Designing a minibinder for a bacterial YkgJ family protein

The target is a bacterial cysteine cluster protein of the YkgJ family, and the sequence used may be just one domain of it. Its site is a largely helical surface that mixes hydrophobic and charged side chains, with a loop along one edge.

Target sequence: MKMFKNYLALLEKADSFFSKVFNENPSKMNCSEGCSKCCVDGITLLRIERDRIISHLKNRDEMPVKSKTGGCAFLSSEGRCKIYEVRPLVCRTWGIPIIYSEGDPSALSEKMSRGAVASGGSVVCCDLNFQEEFRKGALGKEIIMNGDRILEILVAVNSIYCNKLSADSAKRFPLRNII

Starting binder, 67 residues: MSFSDTYAERIAEILSKDPDAVEILISEGKSFLVFYLIFENPKISDSIKEKILEIKLENFDDENFRV

In silico complex, binder last:
């Protein structure tokens, strides 16, 4: 789908960076198959992110059933994401420490158990990862992702997408409402 | 002359002549400011903006993610 080309390229860059941090810090990251700690209710999406997921679901024989556990609507009873291959950006970067100069717009930082405020900004990190470093303030800046840089690209990609549809590029959509 | 107005006009003129020249205008330290000015400029078509994003994403690496 050409309409998602730059969005998918951004997602690939995020996955590559996550994999690098994970491979360099295997004893400090507890992300594994079946982990659902970051699968919280209240995730919100930009239009291009929502539409990519909707496009994926249209190609399936059955629509997934909404989860009733109080977490993410797409979390299975086995703790697996029903839309893993089309996860939005926030779900691809949560396992590493992230800083935003003005806060995380997806509302994920407000619902995470480790939303911490540091002088000059807030570093957000899953509470299963880097816990000793986070508590001691010993996170190296080579690990901390600059959330502003990746968000700027996502916003630009979404803005161009929305302009083609004559749609409001600032509007956000709850992930749970897709189904 | 204002910084934003002059750069927007120069970028639009360059892009109308040679899209490959856009990389000269996007530097690592200042690329975010120039990036913002390009994407807020209504004279630059969506097709050109998409090509600029492709170039930026091709050159986006680990150091661009870091603090």
């Amino acid at each position: 789908m050409k309409m998602f080309k730059n969005y998918l390229a951004l997602l690939e860059k995020a996955d590559s960076f996550f994999s690098k941090v994970f491979n360099e810090n295997p004893s400090k990251m507890n992300c594994s198959e079946g982990c659902s700690k970051c699968c919280v209710d209240g995730i919100t999406l930009l239009r291009i992110e929502r539409d990519r997921i909707i496009s994926h679901l249209k190609n399936r024989d059955e629509m997934p059933v909404k989860s009733k556990t109080g977490g993410c609507a797409f979390l299975s009873s086995e703790g697996r994401c029903k839309i893993y291959e089309v996860r939005p950006l926030v779900c691809r970067t949560w396992g590493i420490p992230i800083i935003y100069s003005e806060g995380d717009p997806s509302a994920l930082s407000e619902k995470m158990s480790r939303g911490a405020v540091a002088s000059g900004g807030s570093v957000v990190c899953c509470d299963l990862n880097f816990q000793e470093e986070f508590r001691k303030g010993a996170l190296g800046k080579e690990i901390i992702m600059n959330g502003d840089r990746i968000l700027e690209i996502l916003v630009a990609v979404n803005s161009i997408y929305c302009n083609k549809l004559s749609a409001d590029s600032a509007k956000r959509f709850p992930l749970r409402n897709i189904i | 002359m204002s910084f934003s107005d002059t750069y927007a006009e120069r970028i639009a003129e360059i892009l109308s002549k040679d899209p490959d020249a856009v990389e000269i205008l996007i530097s690592e330290g200042k690329s975010f400011l120039v990036f913002y000015l390009i994407f807020e400029n209504p004279k630059i078509s969506d097709s050109i903006k998409e090509k600029i994003l492709e170039i930026k994403l091709e050159n986006f690496d680990d150091e661009n993610f870091r603090v």

Every structure here is modelled, and every effect comes from a computed assessment of the interface, not from measurement. Each design is made from the incumbent, the best binder so far, and compared with it.

Problem. How does the starting binder fare with D46E and E58M, both in its fourth helix?

Solution. It ranks worse. The binder's Asp46 only grazes target Ile160 and Asn163, and its Glu58 grazes target Lys13. The variant cannot be placed reliably, and such faint contacts do not explain the decline.

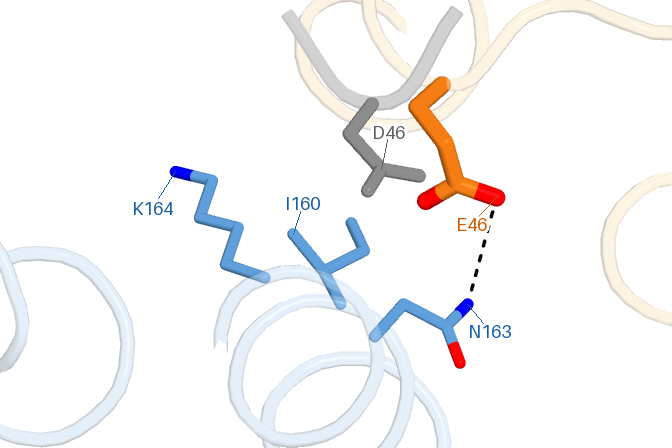
D46E near target Ile160, Asn163 and Lys164, with the old side chain gray, the new one orange and target residues blue. Throughout, dashed lines are the polar contacts of just the one model drawn; the text counts only contacts that most of the models share.

Problem. What does D62F do in the binder's fifth helix?

Solution. The swap is predicted to be deleterious. Asp62 rests against target Phe17 and Lys20, forming a salt bridge with the lysine. Phenylalanine cannot supply that charge pairing, which may be why no dependable pose emerges.

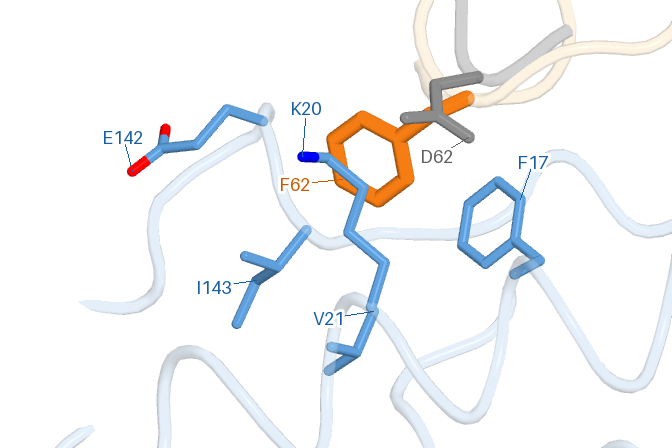
D62F with target Phe17, Lys20 and Glu142.

Problem. What follows from F32K in the third helix together with K49P in the fourth?

Solution. This is a far poorer predicted binder, with an uncertain pose. Phe32 lies against target Arg149 and Glu152, and Lys49 against target Ile160. Proline lacks the backbone NH that a helix uses for hydrogen bonding, so it is a suspect, but this pair cannot separate the causes.

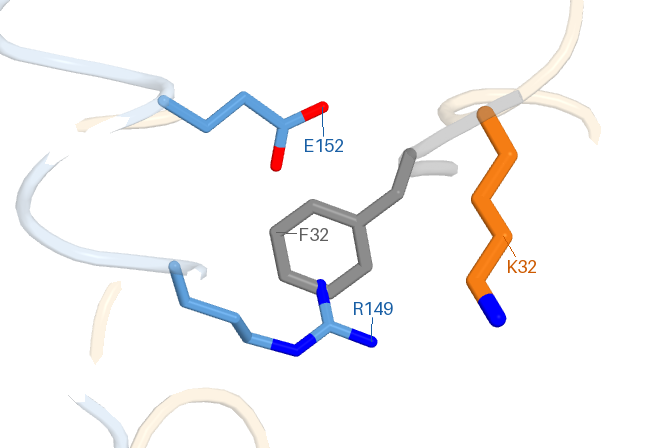
F32K beside target Arg149 and Glu152.

Problem. How does F65M, in the fifth helix, compare?

Solution. It is predicted to be neutral, so the incumbent stays. Methionine keeps phenylalanine's contacts with target Lys13 and Phe17 and the backbone hydrogen bond to Asn146, but loses Met145 and Ile150. New contacts elsewhere, including binder Phe60 against target Leu10, may compensate.

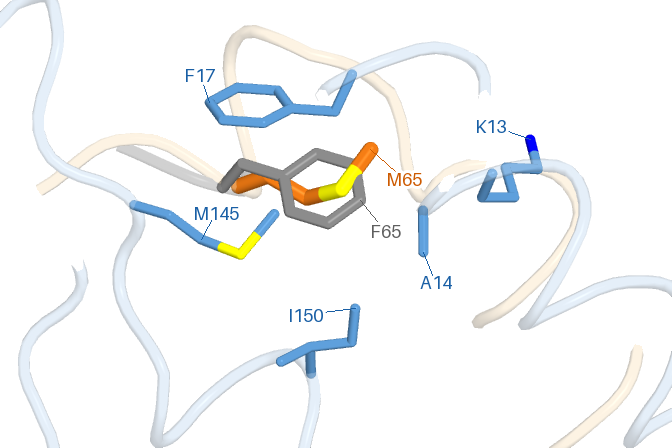
F65M among target Lys13, Phe17, Met145 and Ile150.

Problem. What happens when F35N, in the third helix, accompanies K49E?

Solution. The design is expected to be a weaker binder. Phe35 covers target Glu152, Ile153 and Ala156, and asparagine offers less surface to do so. Meanwhile, the charge beside target Ile160 is reversed. With no trustworthy pose, either swap could be responsible.

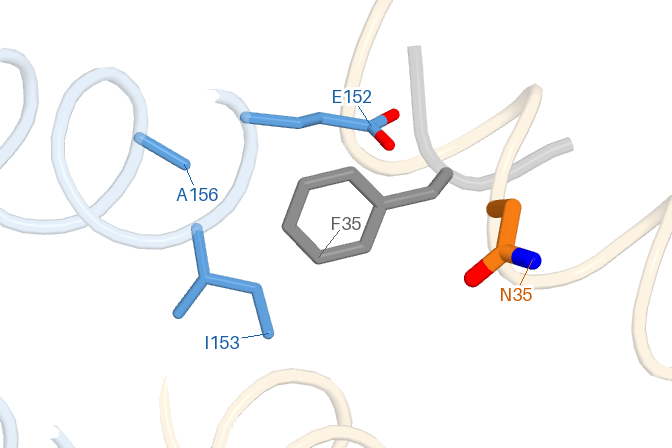
F35N, overlaid on the earlier design's pose, with target Glu152, Ile153 and Ala156.

Problem. How do the neighbouring swaps K49P and E50D fare?

Solution. They rank far worse, and the model cannot settle on a pose. Both original residues touch target Ile160, and Glu50 also makes a salt bridge to Lys164 and a hydrogen bond to Asn6 involving backbone. Proline could distort this stretch of helix, while aspartate shortens the acid's reach.

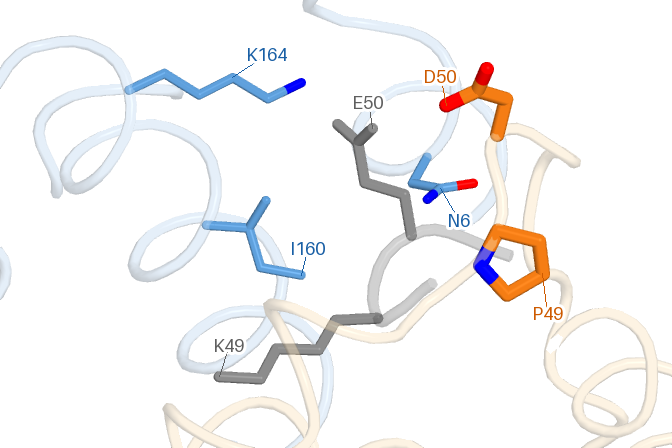
K49P and E50D, superimposed on the earlier pose, near target Asn6, Ile160 and Lys164.

Problem. And E50D alone?

Solution. It ranks about level and is not kept. Aspartate preserves the contacts with target Asn6, Ile160 and Lys164 and adds hydrogen bonding to Asn6, though binder Asn64 loses its bond to target Arg149. Either acid seems to serve, which points to proline as the main cause of the previous drop.

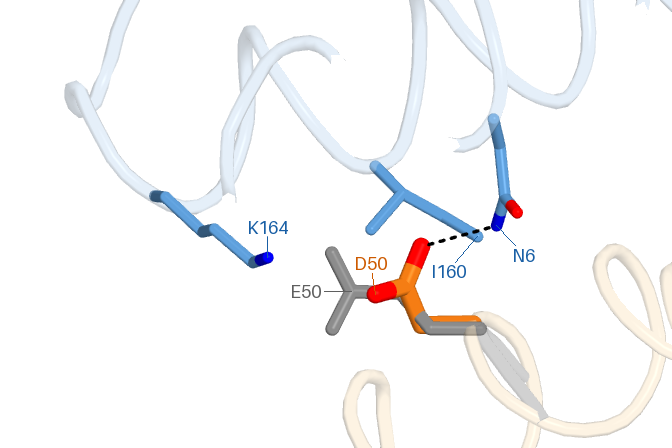
E50D with target Asn6, Ile160 and Lys164.

Problem. What is the effect of F60D in the fifth helix plus V67G at the binder's tail?

Solution. The pair is predicted to bind more weakly and has no reliable placement. Phe60 sits against target Ile153, and Val67 against target Lys141 and Ile144. Both swaps remove hydrophobic surface, a plausible cost that cannot be assigned to either alone.

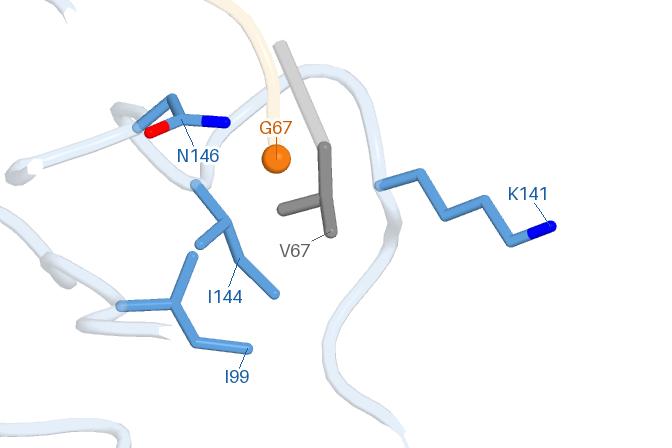
V67G near target Lys141, Ile144 and Asn146.

Problem. What does L57Y do in the fourth helix?

Solution. It gives a poorer predicted binder. Leu57 nestles among target Asn6, Ala9, Leu10 and Ile153. Tyrosine's rigid, hydroxyl-tipped ring may be too large for that space, although the pose is too uncertain to show a clash.

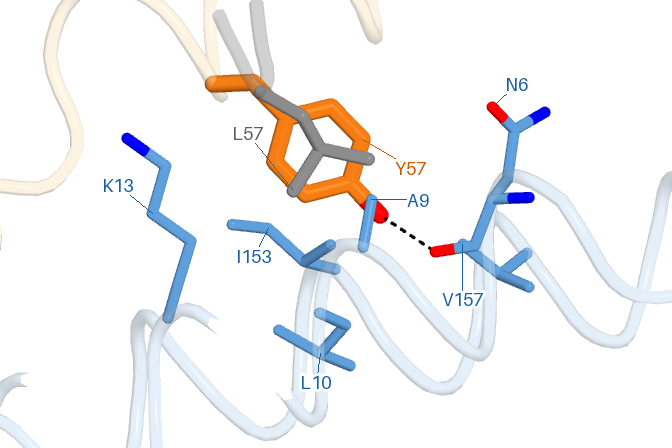
L57Y among target Asn6, Ala9, Leu10 and Ile153.

Problem. How about L53Y, one helical turn earlier?

Solution. This swap is predicted to be strongly deleterious. Leu53 meets target Ala156, Val157 and Ile160, a wholly nonpolar patch. No credible pose results, probably because the patch cannot accommodate a bulky ring and a buried hydroxyl.

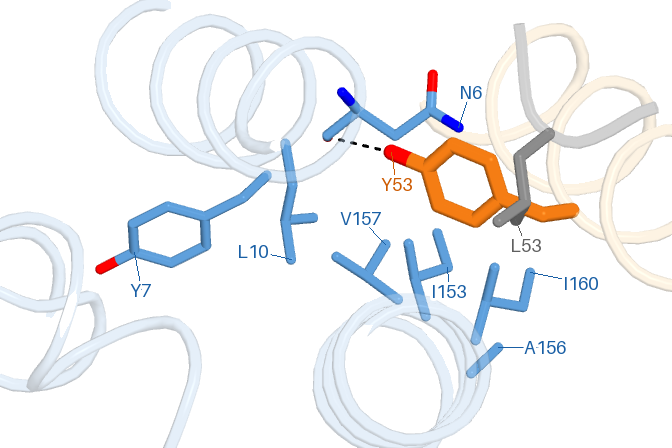
L53Y facing target Ala156, Val157 and Ile160.

Problem. How do K56R and L57F, both in the fourth helix, perform together?

Solution. The design ranks worse, and its placement is uncertain. Lys56 only brushes target Ile153, whereas Leu57 is closely surrounded. The result fits the idea that rings crowd position 57, but arginine may contribute too.

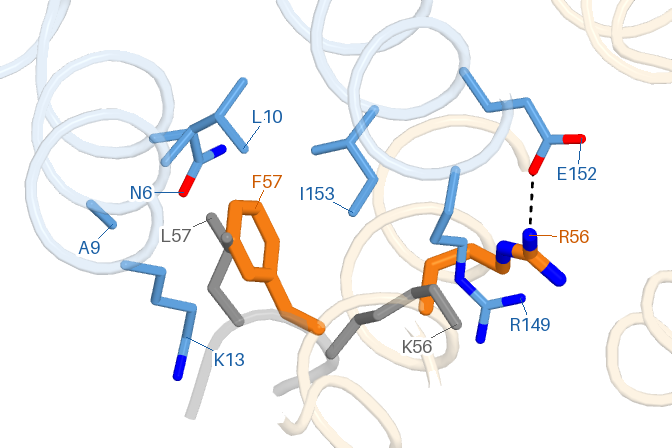
K56R and L57F with target Asn6, Ala9, Leu10 and Ile153.

Problem. What does L57I do?

Solution. It is predicted to bind more tightly and becomes the incumbent. Isoleucine keeps the packing against target Asn6, Ala9, Leu10 and Ile153, while the backbone hydrogen bond to Lys13 disappears. Further along, binder Phe60 reaches target Ile150, Asn64 meets target Phe17 and bonds to the backbone of Ile144, and Asp62 stops packing against Phe17 and Lys20. Branching closer to the backbone, with no added bulk, may help the fifth helix settle.

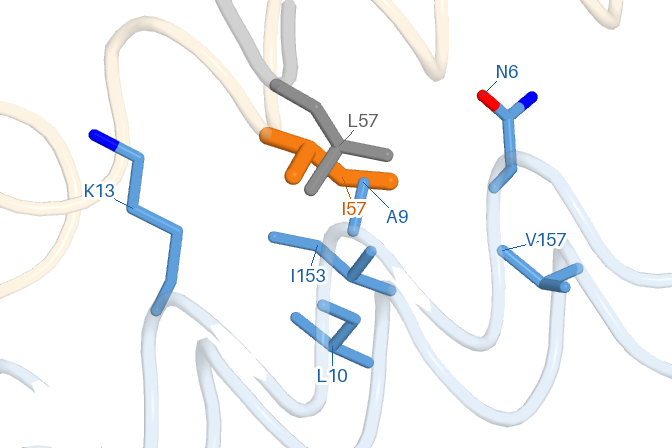
L57I amid target Asn6, Ala9, Leu10 and Ile153.

Problem. With Ile57 in place, what is the effect of K49M?

Solution. The result is expected to be a weaker binder. Methionine touches target Ile160 just as lysine does, but the pose shifts. Binder Phe32 leaves target Arg149 and Glu152, and Phe35 also loses Glu152. Gains by binder Phe60 and Phe65 apparently do not make up for this.

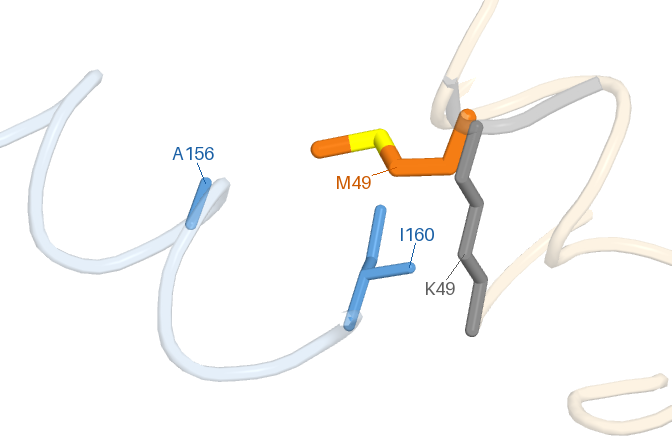
K49M beside target Ala156 and Ile160.

Problem. How do F32R and F35H, both in the third helix, fare?

Solution. The pair is predicted to be beneficial and joins Ile57 in the incumbent. Arg32 trades phenylalanine's packing on target Arg149 and Glu152 for a salt bridge with Glu102, despite sitting near the positive Arg149. His35 retains Glu152 but gives up Ala156. Polar side chains may suit this charged edge, though neither swap is tested alone.

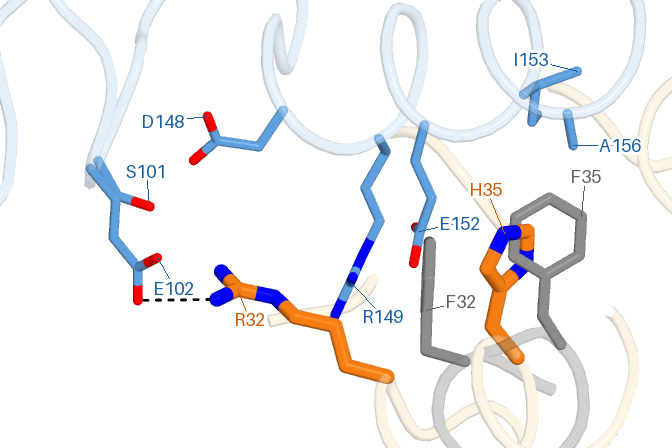
F32R and F35H near target Glu102, Arg149, Glu152 and Ala156.

Problem. What does E63V do in the fifth helix?

Solution. It ranks far worse, with no dependable pose. In the incumbent, Glu63 lies against target Ile153. Valine is shorter, uncharged and less inclined to form helix, but that contact alone does not explain so large a fall.

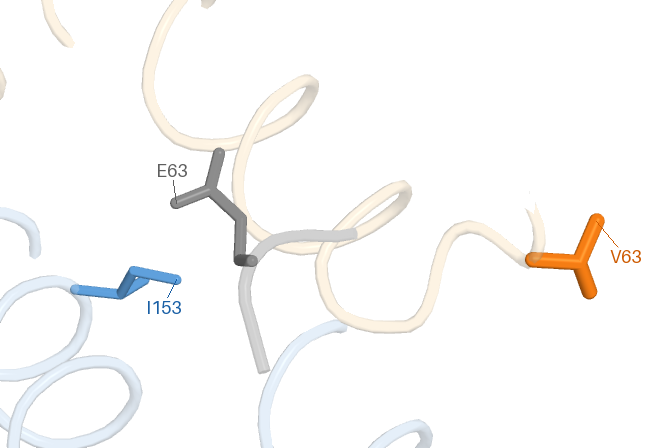
E63V, laid over the earlier design's pose, beside target Ile153.

Problem. What comes of E40N in the third helix with R66E in the tail?

Solution. This is a far better predicted binder, and both swaps are kept. Position 40 has no consistent target contact before or after, and position 66 only skims target Asn146 and Arg149 either way. Elsewhere, binder Arg32 now packs against target Arg149, and Asp46 hydrogen-bonds to target Asn163. Reversing the charge near Arg149 may relieve repulsion, but the contacts explain little and neither swap can be credited alone.

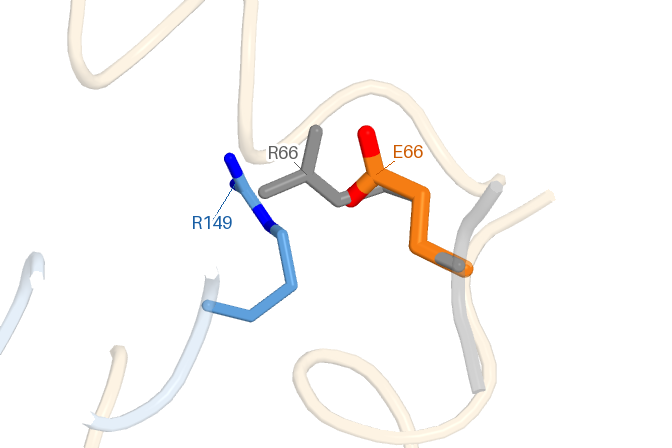
R66E near target Arg149.

The best design overall carries F32R, F35H, E40N, L57I and R66E. It ranks far better than the start, and its interface is predicted with confidence.

Final sequence: MSFSDTYAERIAEILSKDPDAVEILISEGKSRLVHYLIFNNPKISDSIKEKILEIKIENFDDENFEV

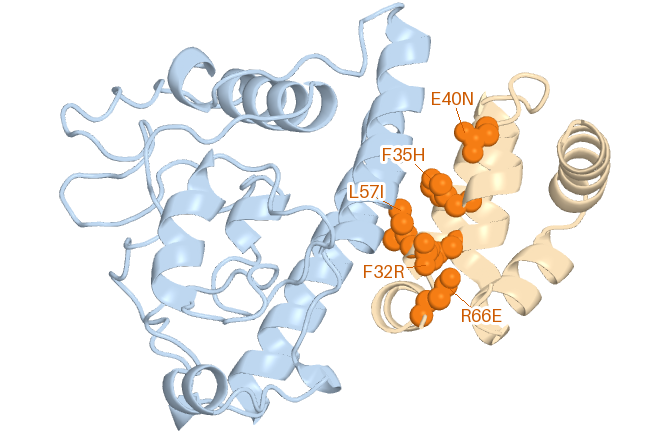
The final complex, with the target pale blue, the binder pale orange and side chains that differ from the start as orange spheres.

The predictions favor compact aliphatic side chains at the centre of the binder's face: Leu53 against target Ala156 and Val157, and Ile57 against Asn6, Ala9, Leu10 and Ile153. Binder Phe60 and Phe65 extend the hydrophobic contact to target Phe17, with methionine tolerated at 65 in the starting design, while Asn64 hydrogen-bonds to the target's loop backbone.

Around that core, the modelled interface pairs binder acids with target lysines: glutamate or aspartate at 50 with Lys164, and Glu54 with Lys5. Arg32 with His35, and Asn40 with Glu66, are favored as pairs, and Lys49 and Glu63 are best retained. The predictions disfavor aromatic rings at 53, 57 and 62, proline or methionine at 49, valine at 63, and stripping hydrophobic surface from 60 and 67 together.